# Mutations in a minibinder against a VOC domain-containing protein

The target was a VOC domain-containing protein.

Target sequence, possibly a single domain: MSAEFQKSQELQEPQEHQRHQEPQEQRKPHEFARSRVELNHTIVASRDNRESAEFLAELLDLEIAGEWGPFVAVRLANGVTLDFATAPEEHIATQHYAFLVSDDVFDAAYARIRERGLEHWADPYRQQPGTINRNDGGRGVYFLDPSGHALELITVPYGGWPEQPEQPKEPERSERPED

Starting minibinder sequence: MTIKEYAEKLREFYEEQDPNLFEAYLEALSDTLAENGVDEDLEIESAFVFALFEGVFFSAMDFEFEGKEMMVGVKLTKDGDEITAKAYFKERRQ

Structure prediction before any mutation:
Amino acid sequence: MSAEFQKSQELQEPQEHQRHQEPQEQRKPHEFARSRVELNHTIVASRDNRESAEFLAELLDLEIAGEWGPFVAVRLANGVTLDFATAPEEHIATQHYAFLVSDDVFDAAYARIRERGLEHWADPYRQQPGTINRNDGGRGVYFLDPSGHALELITVPYGGWPEQPEQPKEPERSERPED
Amino acid sequence: MTIKEYAEKLREFYEEQDPNLFEAYLEALSDTLAENGVDEDLEIESAFVFALFEGVFFSAMDFEFEGKEMMVGVKLTKDGDEITAKAYFKERRQ
Repeated sequence: MSAEFQKSQELQEPQEHQRHQEPQEQRKPHEFARSRVELNHTIVASRDNRESAEFLAELLDLEIAGEWGPFVAVRLANGVTLDFATAPEEHIATQHYAFLVSDDVFDAAYARIRERGLEHWADPYRQQPGTINRNDGGRGVYFLDPSGHALELITVPYGGWPEQPEQPKEPERSERPED
Repeated sequence: MTIKEYAEKLREFYEEQDPNLFEAYLEALSDTLAENGVDEDLEIESAFVFALFEGVFFSAMDFEFEGKEMMVGVKLTKDGDEITAKAYFKERRQ
């Protein structure tokens, strides 16, 4: 039931938002057209810039986009880069980074987390070790990068801060009302 | 503005952080320019300096050299009393 049900959902987007002016993978979603502000990059402190970049890239099956000056960059699917730069470990203020990933990427990354014996938790306070959560109808997991930053994978965006429209995905025929 | 002139403008910025930072900057810059045959009187096209993190600074200058757009940069790290420098000389965008 579940697999066919999910295929039915995909079938309802017969395609076309389609590929006319931009190829499918390059097409900008409707949401980006409403906003003129996008995060382009952020600089991430690390005890070893290449170590951190390679850790993330290998875990999420991403590529090192390049090295420029003190930065080793990892590019995400939405074009944002994380530019890792080396700092003395005692000068690193740990931060939190959450990545929205597809189910396939989650499966592969979680398998790598387990194969490597990485500590991980279902919650940000590390009270549920060795497991994942199923918040918001998806899956999520927390773990640490080599510099102690708290990383998170989620398969479904949070239900949102107050500005998110609270419209559960209805099973209607089309979801593209129009422009 | 030349490489030499811009570098001197960074004196106050670095010395405000630590009296020895500008000396480390200038030494790393000068050594790297010499290693690559770059004249310090060459005109720059653009430049910047950032404090990346606590005690970590990066400055860079862009200029045309031998038909290419090049960058010379210096990263300074101050950890307690220790100052280290790493210089970069690369084509401006890989």

All structures and effects described here were predicted by computation, and none was measured in an experiment.

## Candidate 1: F53D

Binder F53, on the first strand, rested against target I43, V44, A45, A85 and A87. When it was mutated to aspartate, predicted affinity fell far below that of the starting design, and the mutation was dropped. No bound arrangement could be modelled reliably. Aspartate probably failed because it is too small to cover this nonpolar patch and carries a charge that is costly to remove from water.

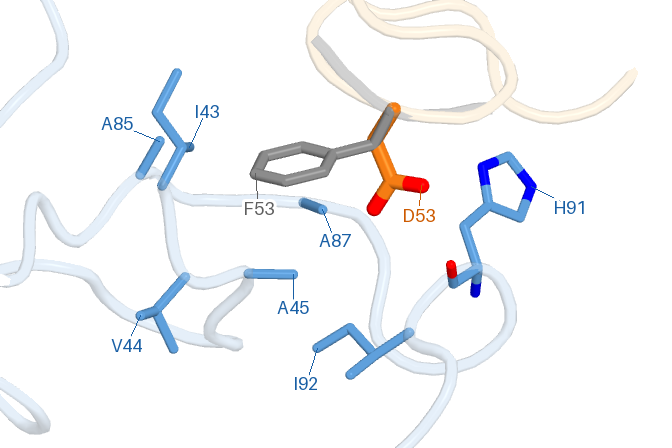
Binder F53D laid onto the earlier pose, with the old side chain in gray, the new one in orange and target residues, including I43, V44, A45, A85 and A87, in blue. These views use one predicted model apiece and draw its polar contacts as dashes; the discussion ignores those that don't recur across predictions.

## Candidate 2: K75R

Arginine replaced binder K75, a third-strand residue that donated a hydrogen bond to the backbone of target T86. Computed binding went down sharply, so the starting design was retained. The candidate could not be placed on the target with confidence. Both side chains are positive, which suggests a problem of geometry: the broad, flat end of arginine may not fit where the compact amine of lysine reached the backbone.

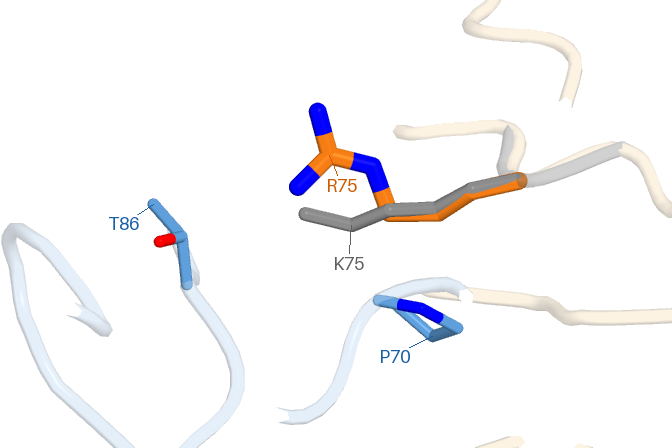
Binder K75R superimposed on the earlier pose, with target P70 and T86.

## Candidate 3: A51Q

Binder A51, on the first strand, had no persistent contact with the target and was changed to glutamine. Predicted affinity rose, and this candidate became the best design so far. Q51 made no lasting contact either, so the contacts did not explain the gain. An indirect effect was possible, since glutamine generally suits a strand better than alanine and might have steadied the neighbouring binder residues L52 and F53.

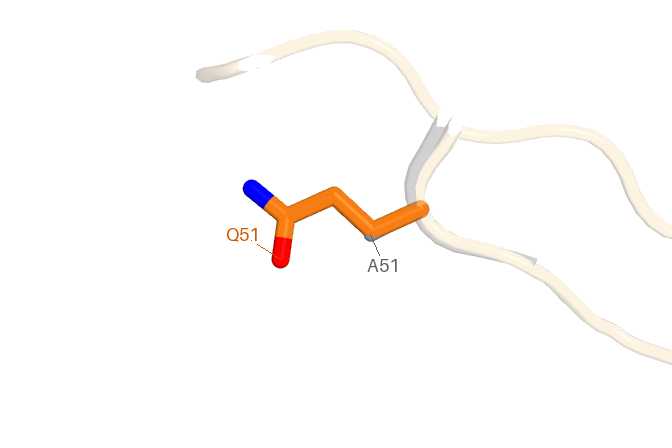
Binder A51Q, with the old binder laid onto the new pose and no target residue near enough to be drawn.

## Candidate 4: Y88T

On the binder's fourth strand, Y88 lay against target loop residues G69 and P70. Mutating it to threonine brought a large fall in predicted affinity relative to the A51Q design, and tyrosine was kept. The position of the mutant on the target was uncertain. Glycine and proline offer a surface on which an aromatic ring can lie, and the short, branched threonine was probably unable to reach it.

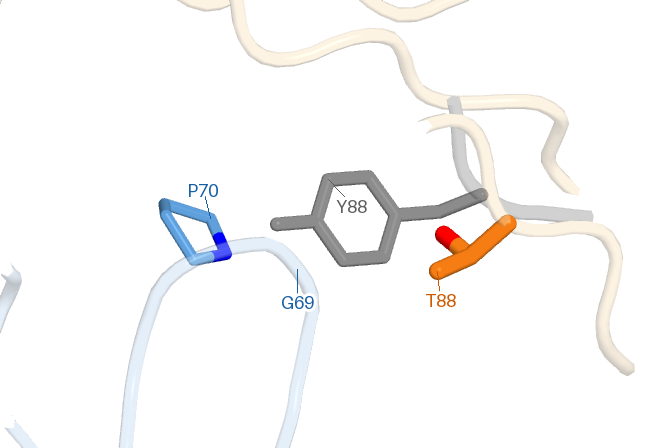
Binder Y88T beside target G69 and P70.

## Candidate 5: L52K

This candidate put lysine in place of binder L52, a first-strand residue in contact with target F71. Computed binding dropped steeply, and the mutation was not carried forward. No dependable model of the complex emerged. Leucine is a natural partner for a phenyl ring, whereas lysine would presumably have brought a charge into a nonpolar contact directly beside binder F53.

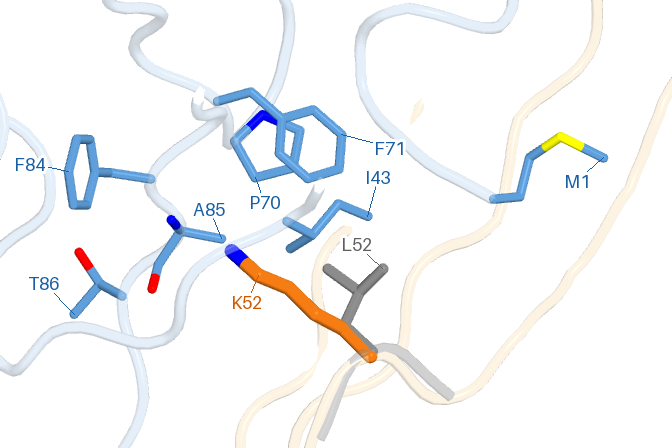
Binder L52K overlaid on the earlier pose, among target residues including I43, P70, F71 and F84.

## Candidate 6: V56W

Binder V56, which touched target A87 from the second strand, was enlarged to tryptophan. The A51Q design remained the best so far, because predicted affinity fell by a wide margin. With no trustworthy pose, new contacts could not be assigned. Crowding was a likely cause, as a bulky indole in a space suited to valine could hold the binder's sheet away from the target.

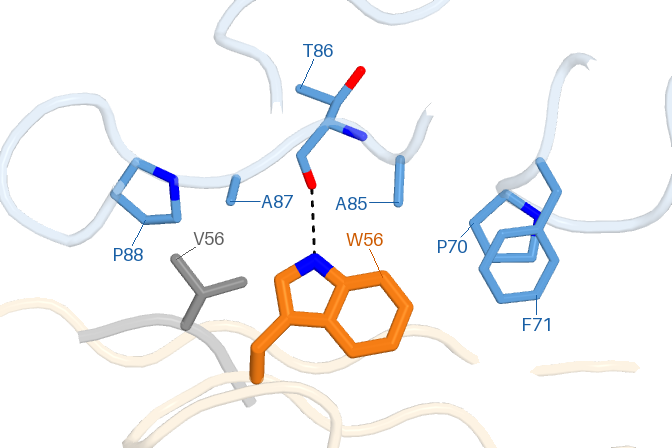
Binder V56W with target P70, F71, A85, T86, A87 and P88.

## Candidate 7: F58I, D79Y and Y88N

The binder mutations F58I, D79Y and Y88N were made together. F58, on the second strand, had contacted target W68 and P70, and Y88 had covered target G69 and P70. D79, on the third strand, had touched target P88 and H91 while lying near the like charge of target E90.

Computed binding went down heavily, and all three mutations were discarded. The complex could not be modelled with confidence. Losing both aromatic rings that faced target W68, G69 and P70 was a plausible cause, consistent with Y88T, although the share of each mutation could not be separated.

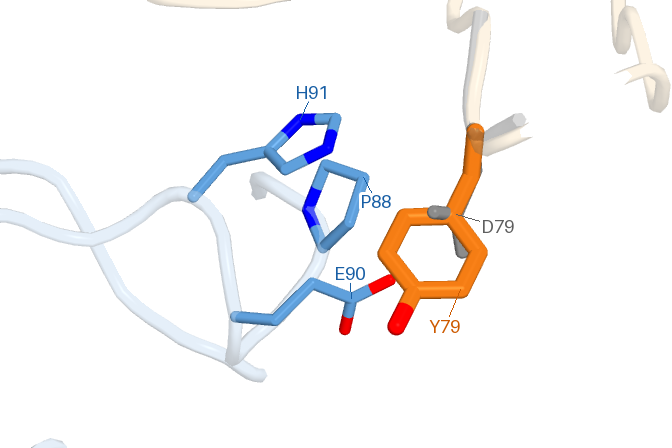
Binder D79Y laid onto the earlier pose, near target P88, E90 and H91.

## Candidate 8: R93K

In the best design so far, binder R93 sat in the C-terminal loop, where it leaned on target W68 and made a backbone hydrogen bond with target Q6. Changing it to lysine left predicted affinity about level, and arginine was retained. The binder shifted, with K93 still against target W68 but no longer bonded to target Q6. That hydrogen bond therefore seemed to contribute little.

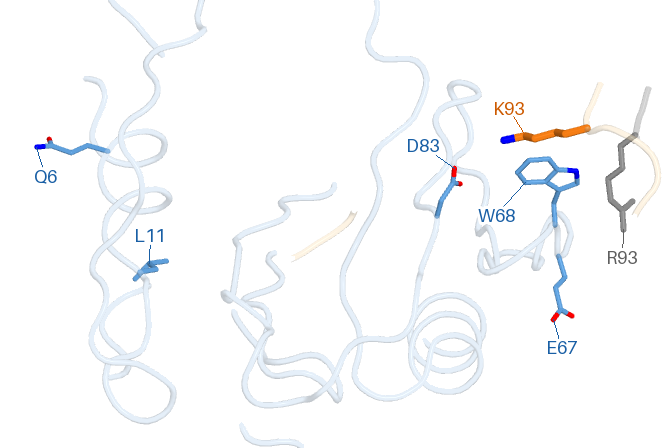
Binder R93K with target Q6, L11, E67, W68 and D83.

## Candidate 9: R93V

The same binder arginine, with its contacts to target Q6 and W68, was next mutated to valine. Computed binding hardly moved, so the A51Q design stayed in place. The pose changed, and V93 had no consistent partner on the target. Giving up both contacts at no evident cost suggested that this end of the binder was peripheral to the interface.

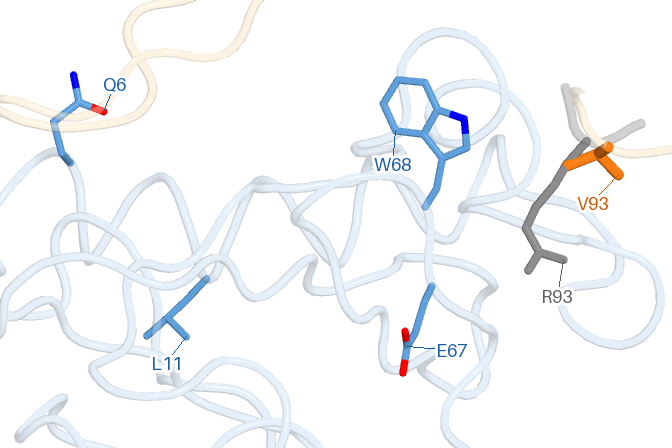
Binder R93V with target Q6, L11, E67 and W68.

## Candidate 10: K9E, F50M and D79V

This candidate combined the binder mutations K9E, F50M and D79V. Neither K9, in the first helix, nor F50, on the first strand, had been in regular contact with the target. D79 had lain against target P88 and H91, close to the negative charge of target E90. Computed binding went up, and all three mutations joined A51Q in the best design so far.

In a shifted pose, V79 kept the contacts with target P88 and H91, M50 grazed target I43, and E9 had no stable contact. Binder E54 also began to pack against target H91. Relief of the repulsion between binder D79 and target E90 was a reasonable explanation, but no candidate isolated D79V, so the gain belonged to the group.

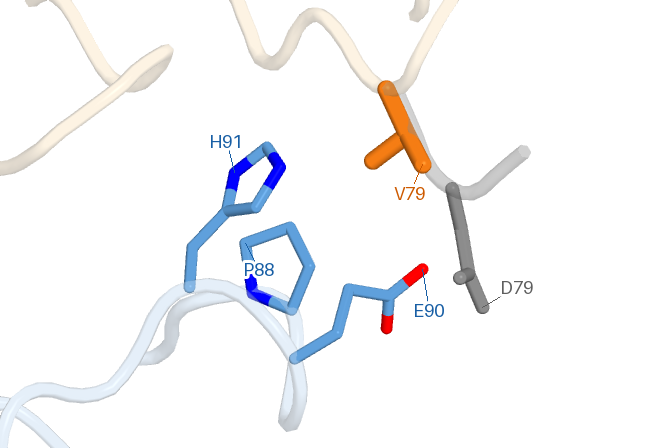
Binder D79V next to target P88, E90 and H91.

## Candidate 11: K90Q

Binder K90, on the fourth strand, only brushed target G69. With glutamine in its place, predicted affinity rose, and K90Q was added to the best design so far. The binder moved on the target, and Q90 formed a hydrogen bond to the backbone of target G69. Glycine leaves its backbone accessible, and a glutamine amide can both donate and accept hydrogen bonds, so this new interaction probably accounted for the gain.

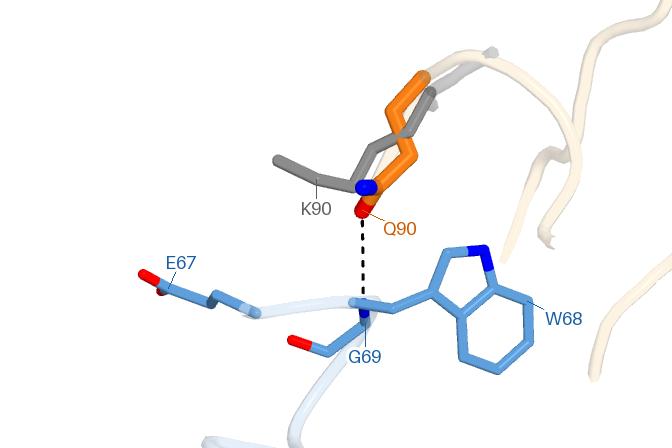
Binder K90Q alongside target E67, W68 and G69.

## Candidate 12: R93V

Valine was tried again at binder R93, whose only steady partner was now target W68. Predicted affinity was essentially unchanged from the design carrying K90Q, and the mutation was not adopted. As before, the pose shifted and V93 made no sustained contact. The packing of arginine against target W68 appeared dispensable, perhaps because other binder side chains also covered that ring.

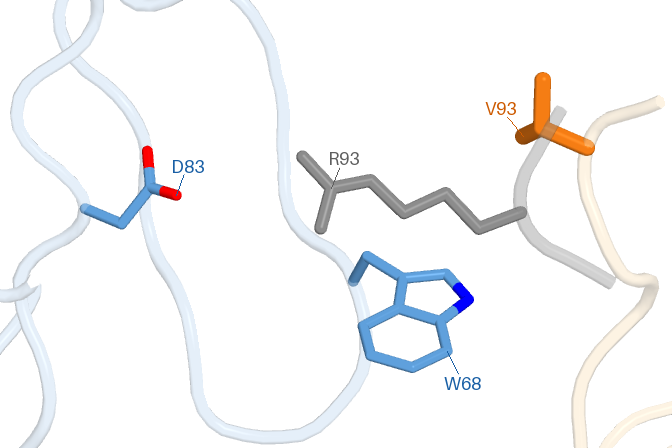
Binder R93V with target W68 and D83.

## Candidate 13: L52D, F53N and V56H

The mutations L52D, F53N and V56H altered a cluster on the binder's first two strands. L52 had contacted target F71, F53 had covered target I43, V44, A45, A85 and A87, and V56 had met target A87. Predicted affinity fell drastically, and none of the mutations was kept. No convincing bound pose was found. Polar side chains were probably a poor match for this nonpolar surface. Their separate effects were unknown, although each position had already proved sensitive to a different single mutation.

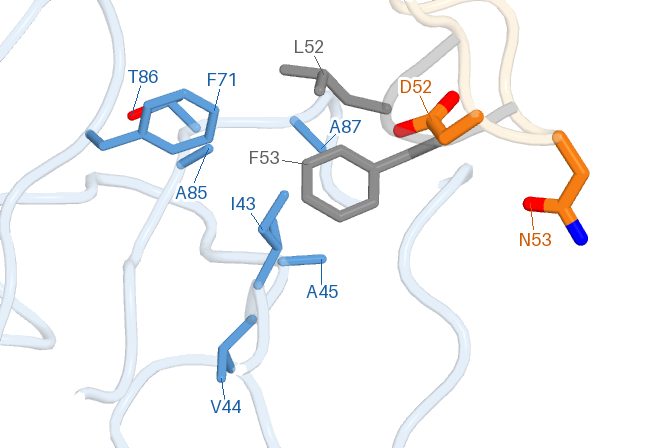
Binder F53N and L52D superimposed on the earlier pose, with target I43, V44, A45, F71, A85, T86 and A87.

## Candidate 14: Y88T

Binder Y88, still lying on target G69 and P70, was mutated to threonine in the design that now included Q90. Once more computed binding went far down, and tyrosine stayed. This time a pose was obtained, in which T88 had no stable contact with the target. Binder L52 picked up target P70 and binder F58 picked up target G69, but these contacts apparently could not substitute for the tyrosine ring.

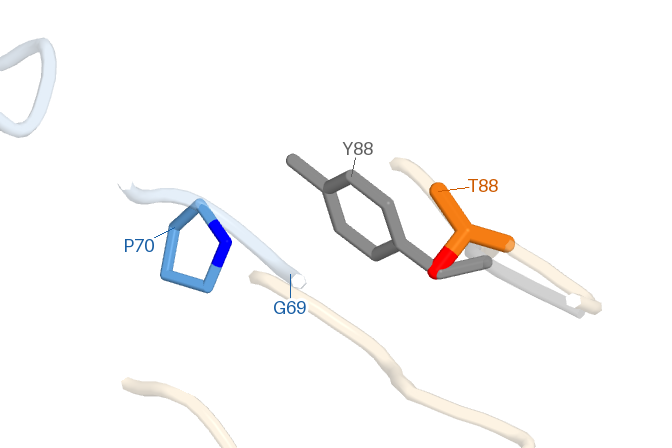
Binder Y88T with target G69 and P70.

## Candidate 15: R93K

Lysine was revisited at binder R93, which rested on target W68. There was no appreciable change in computed binding, and the best design so far kept its arginine. K93 maintained the contact with target W68 in a shifted pose. Both side chains have a long aliphatic stem that could lie against an indole ring, although the valine candidates suggested that little depended on it.

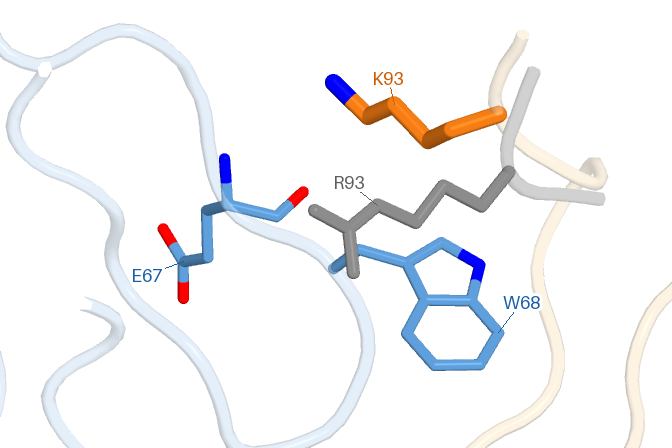
Binder R93K near target E67 and W68, with the old binder laid onto the new pose.

## Candidate 16: R93A

Mutation to alanine removed most of the binder R93 side chain, which had touched target W68. Predicted affinity held roughly steady, and the mutation was set aside. Even A93 contacted target W68, and binder Q90 now packed against that ring too. Together with lysine and valine, alanine indicated that neither length nor positive charge was needed at this position.

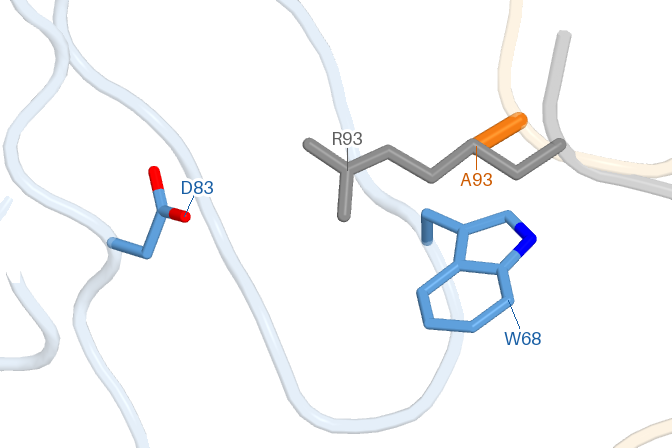
Binder R93A with target W68 and D83.

## Candidate 17: V79S

Binder V79, in contact with target P88 and H91, was changed to serine. Computed binding stayed about the same, so valine was retained. S79 still touched target P88 and exchanged the packing on target H91 for a hydrogen bond to target E90, while binder Q90 gained a contact with target W68. These changes may have offset one another. The similar results for two neutral residues also fitted, without proving, the idea that avoiding a negative charge mattered more here than being hydrophobic.

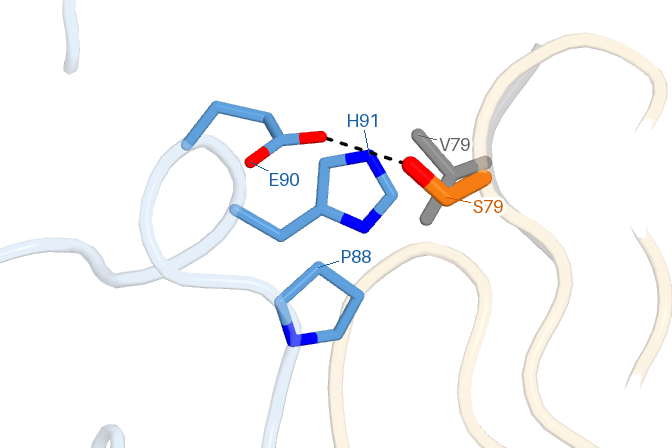
Binder V79S beside target P88, E90 and H91.

## Final design: K9E, F50M, A51Q, D79V and K90Q

The best design overall was candidate 11, which carried K9E, F50M, A51Q, D79V and K90Q. Its predicted affinity was far above that of the starting design, and its interface was modelled with confidence.

Final sequence: MTIKEYAEELREFYEEQDPNLFEAYLEALSDTLAENGVDEDLEIESAFVMQLFEGVFFSAMDFEFEGKEMMVGVKLTKVGDEITAKAYFQERRQ

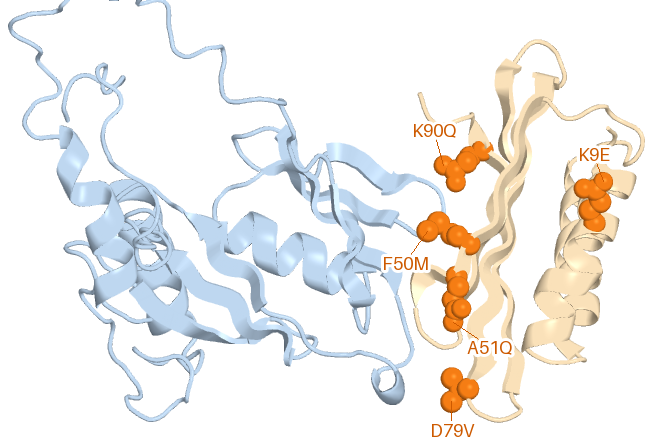
The whole final complex, with the target in pale blue, the binder in pale orange and the side chains that differ from the start as orange spheres.

## What the predictions favored

The predictions favored a binder sheet with a largely nonpolar face. Binder F53 covered the target patch of I43, V44, A45, A85 and A87, flanked by an aliphatic L52 against target F71 and a compact V56 against target A87. Binder Y88 supplied an aromatic ring over target G69 and P70. Binder F48, F58 and M71 surrounded target W68, and binder E54 and T77 met target H91 and P88, respectively, but none of these was tested alone.

The favored polar residues reached the target backbone: lysine at binder position 75 for target T86, and glutamine at binder position 90 for target G69. A small neutral residue, valine or serine, suited binder position 79 near target E90, although its advantage over aspartate was never isolated. Glutamine was preferred to alanine at binder position 51 for reasons the contacts did not show, and position 93 tolerated every residue tried.

The predictions argued against charged or polar residues at binder positions 52 and 53, a bulky ring at 56, arginine at 75, and a short side chain in place of the tyrosine at 88.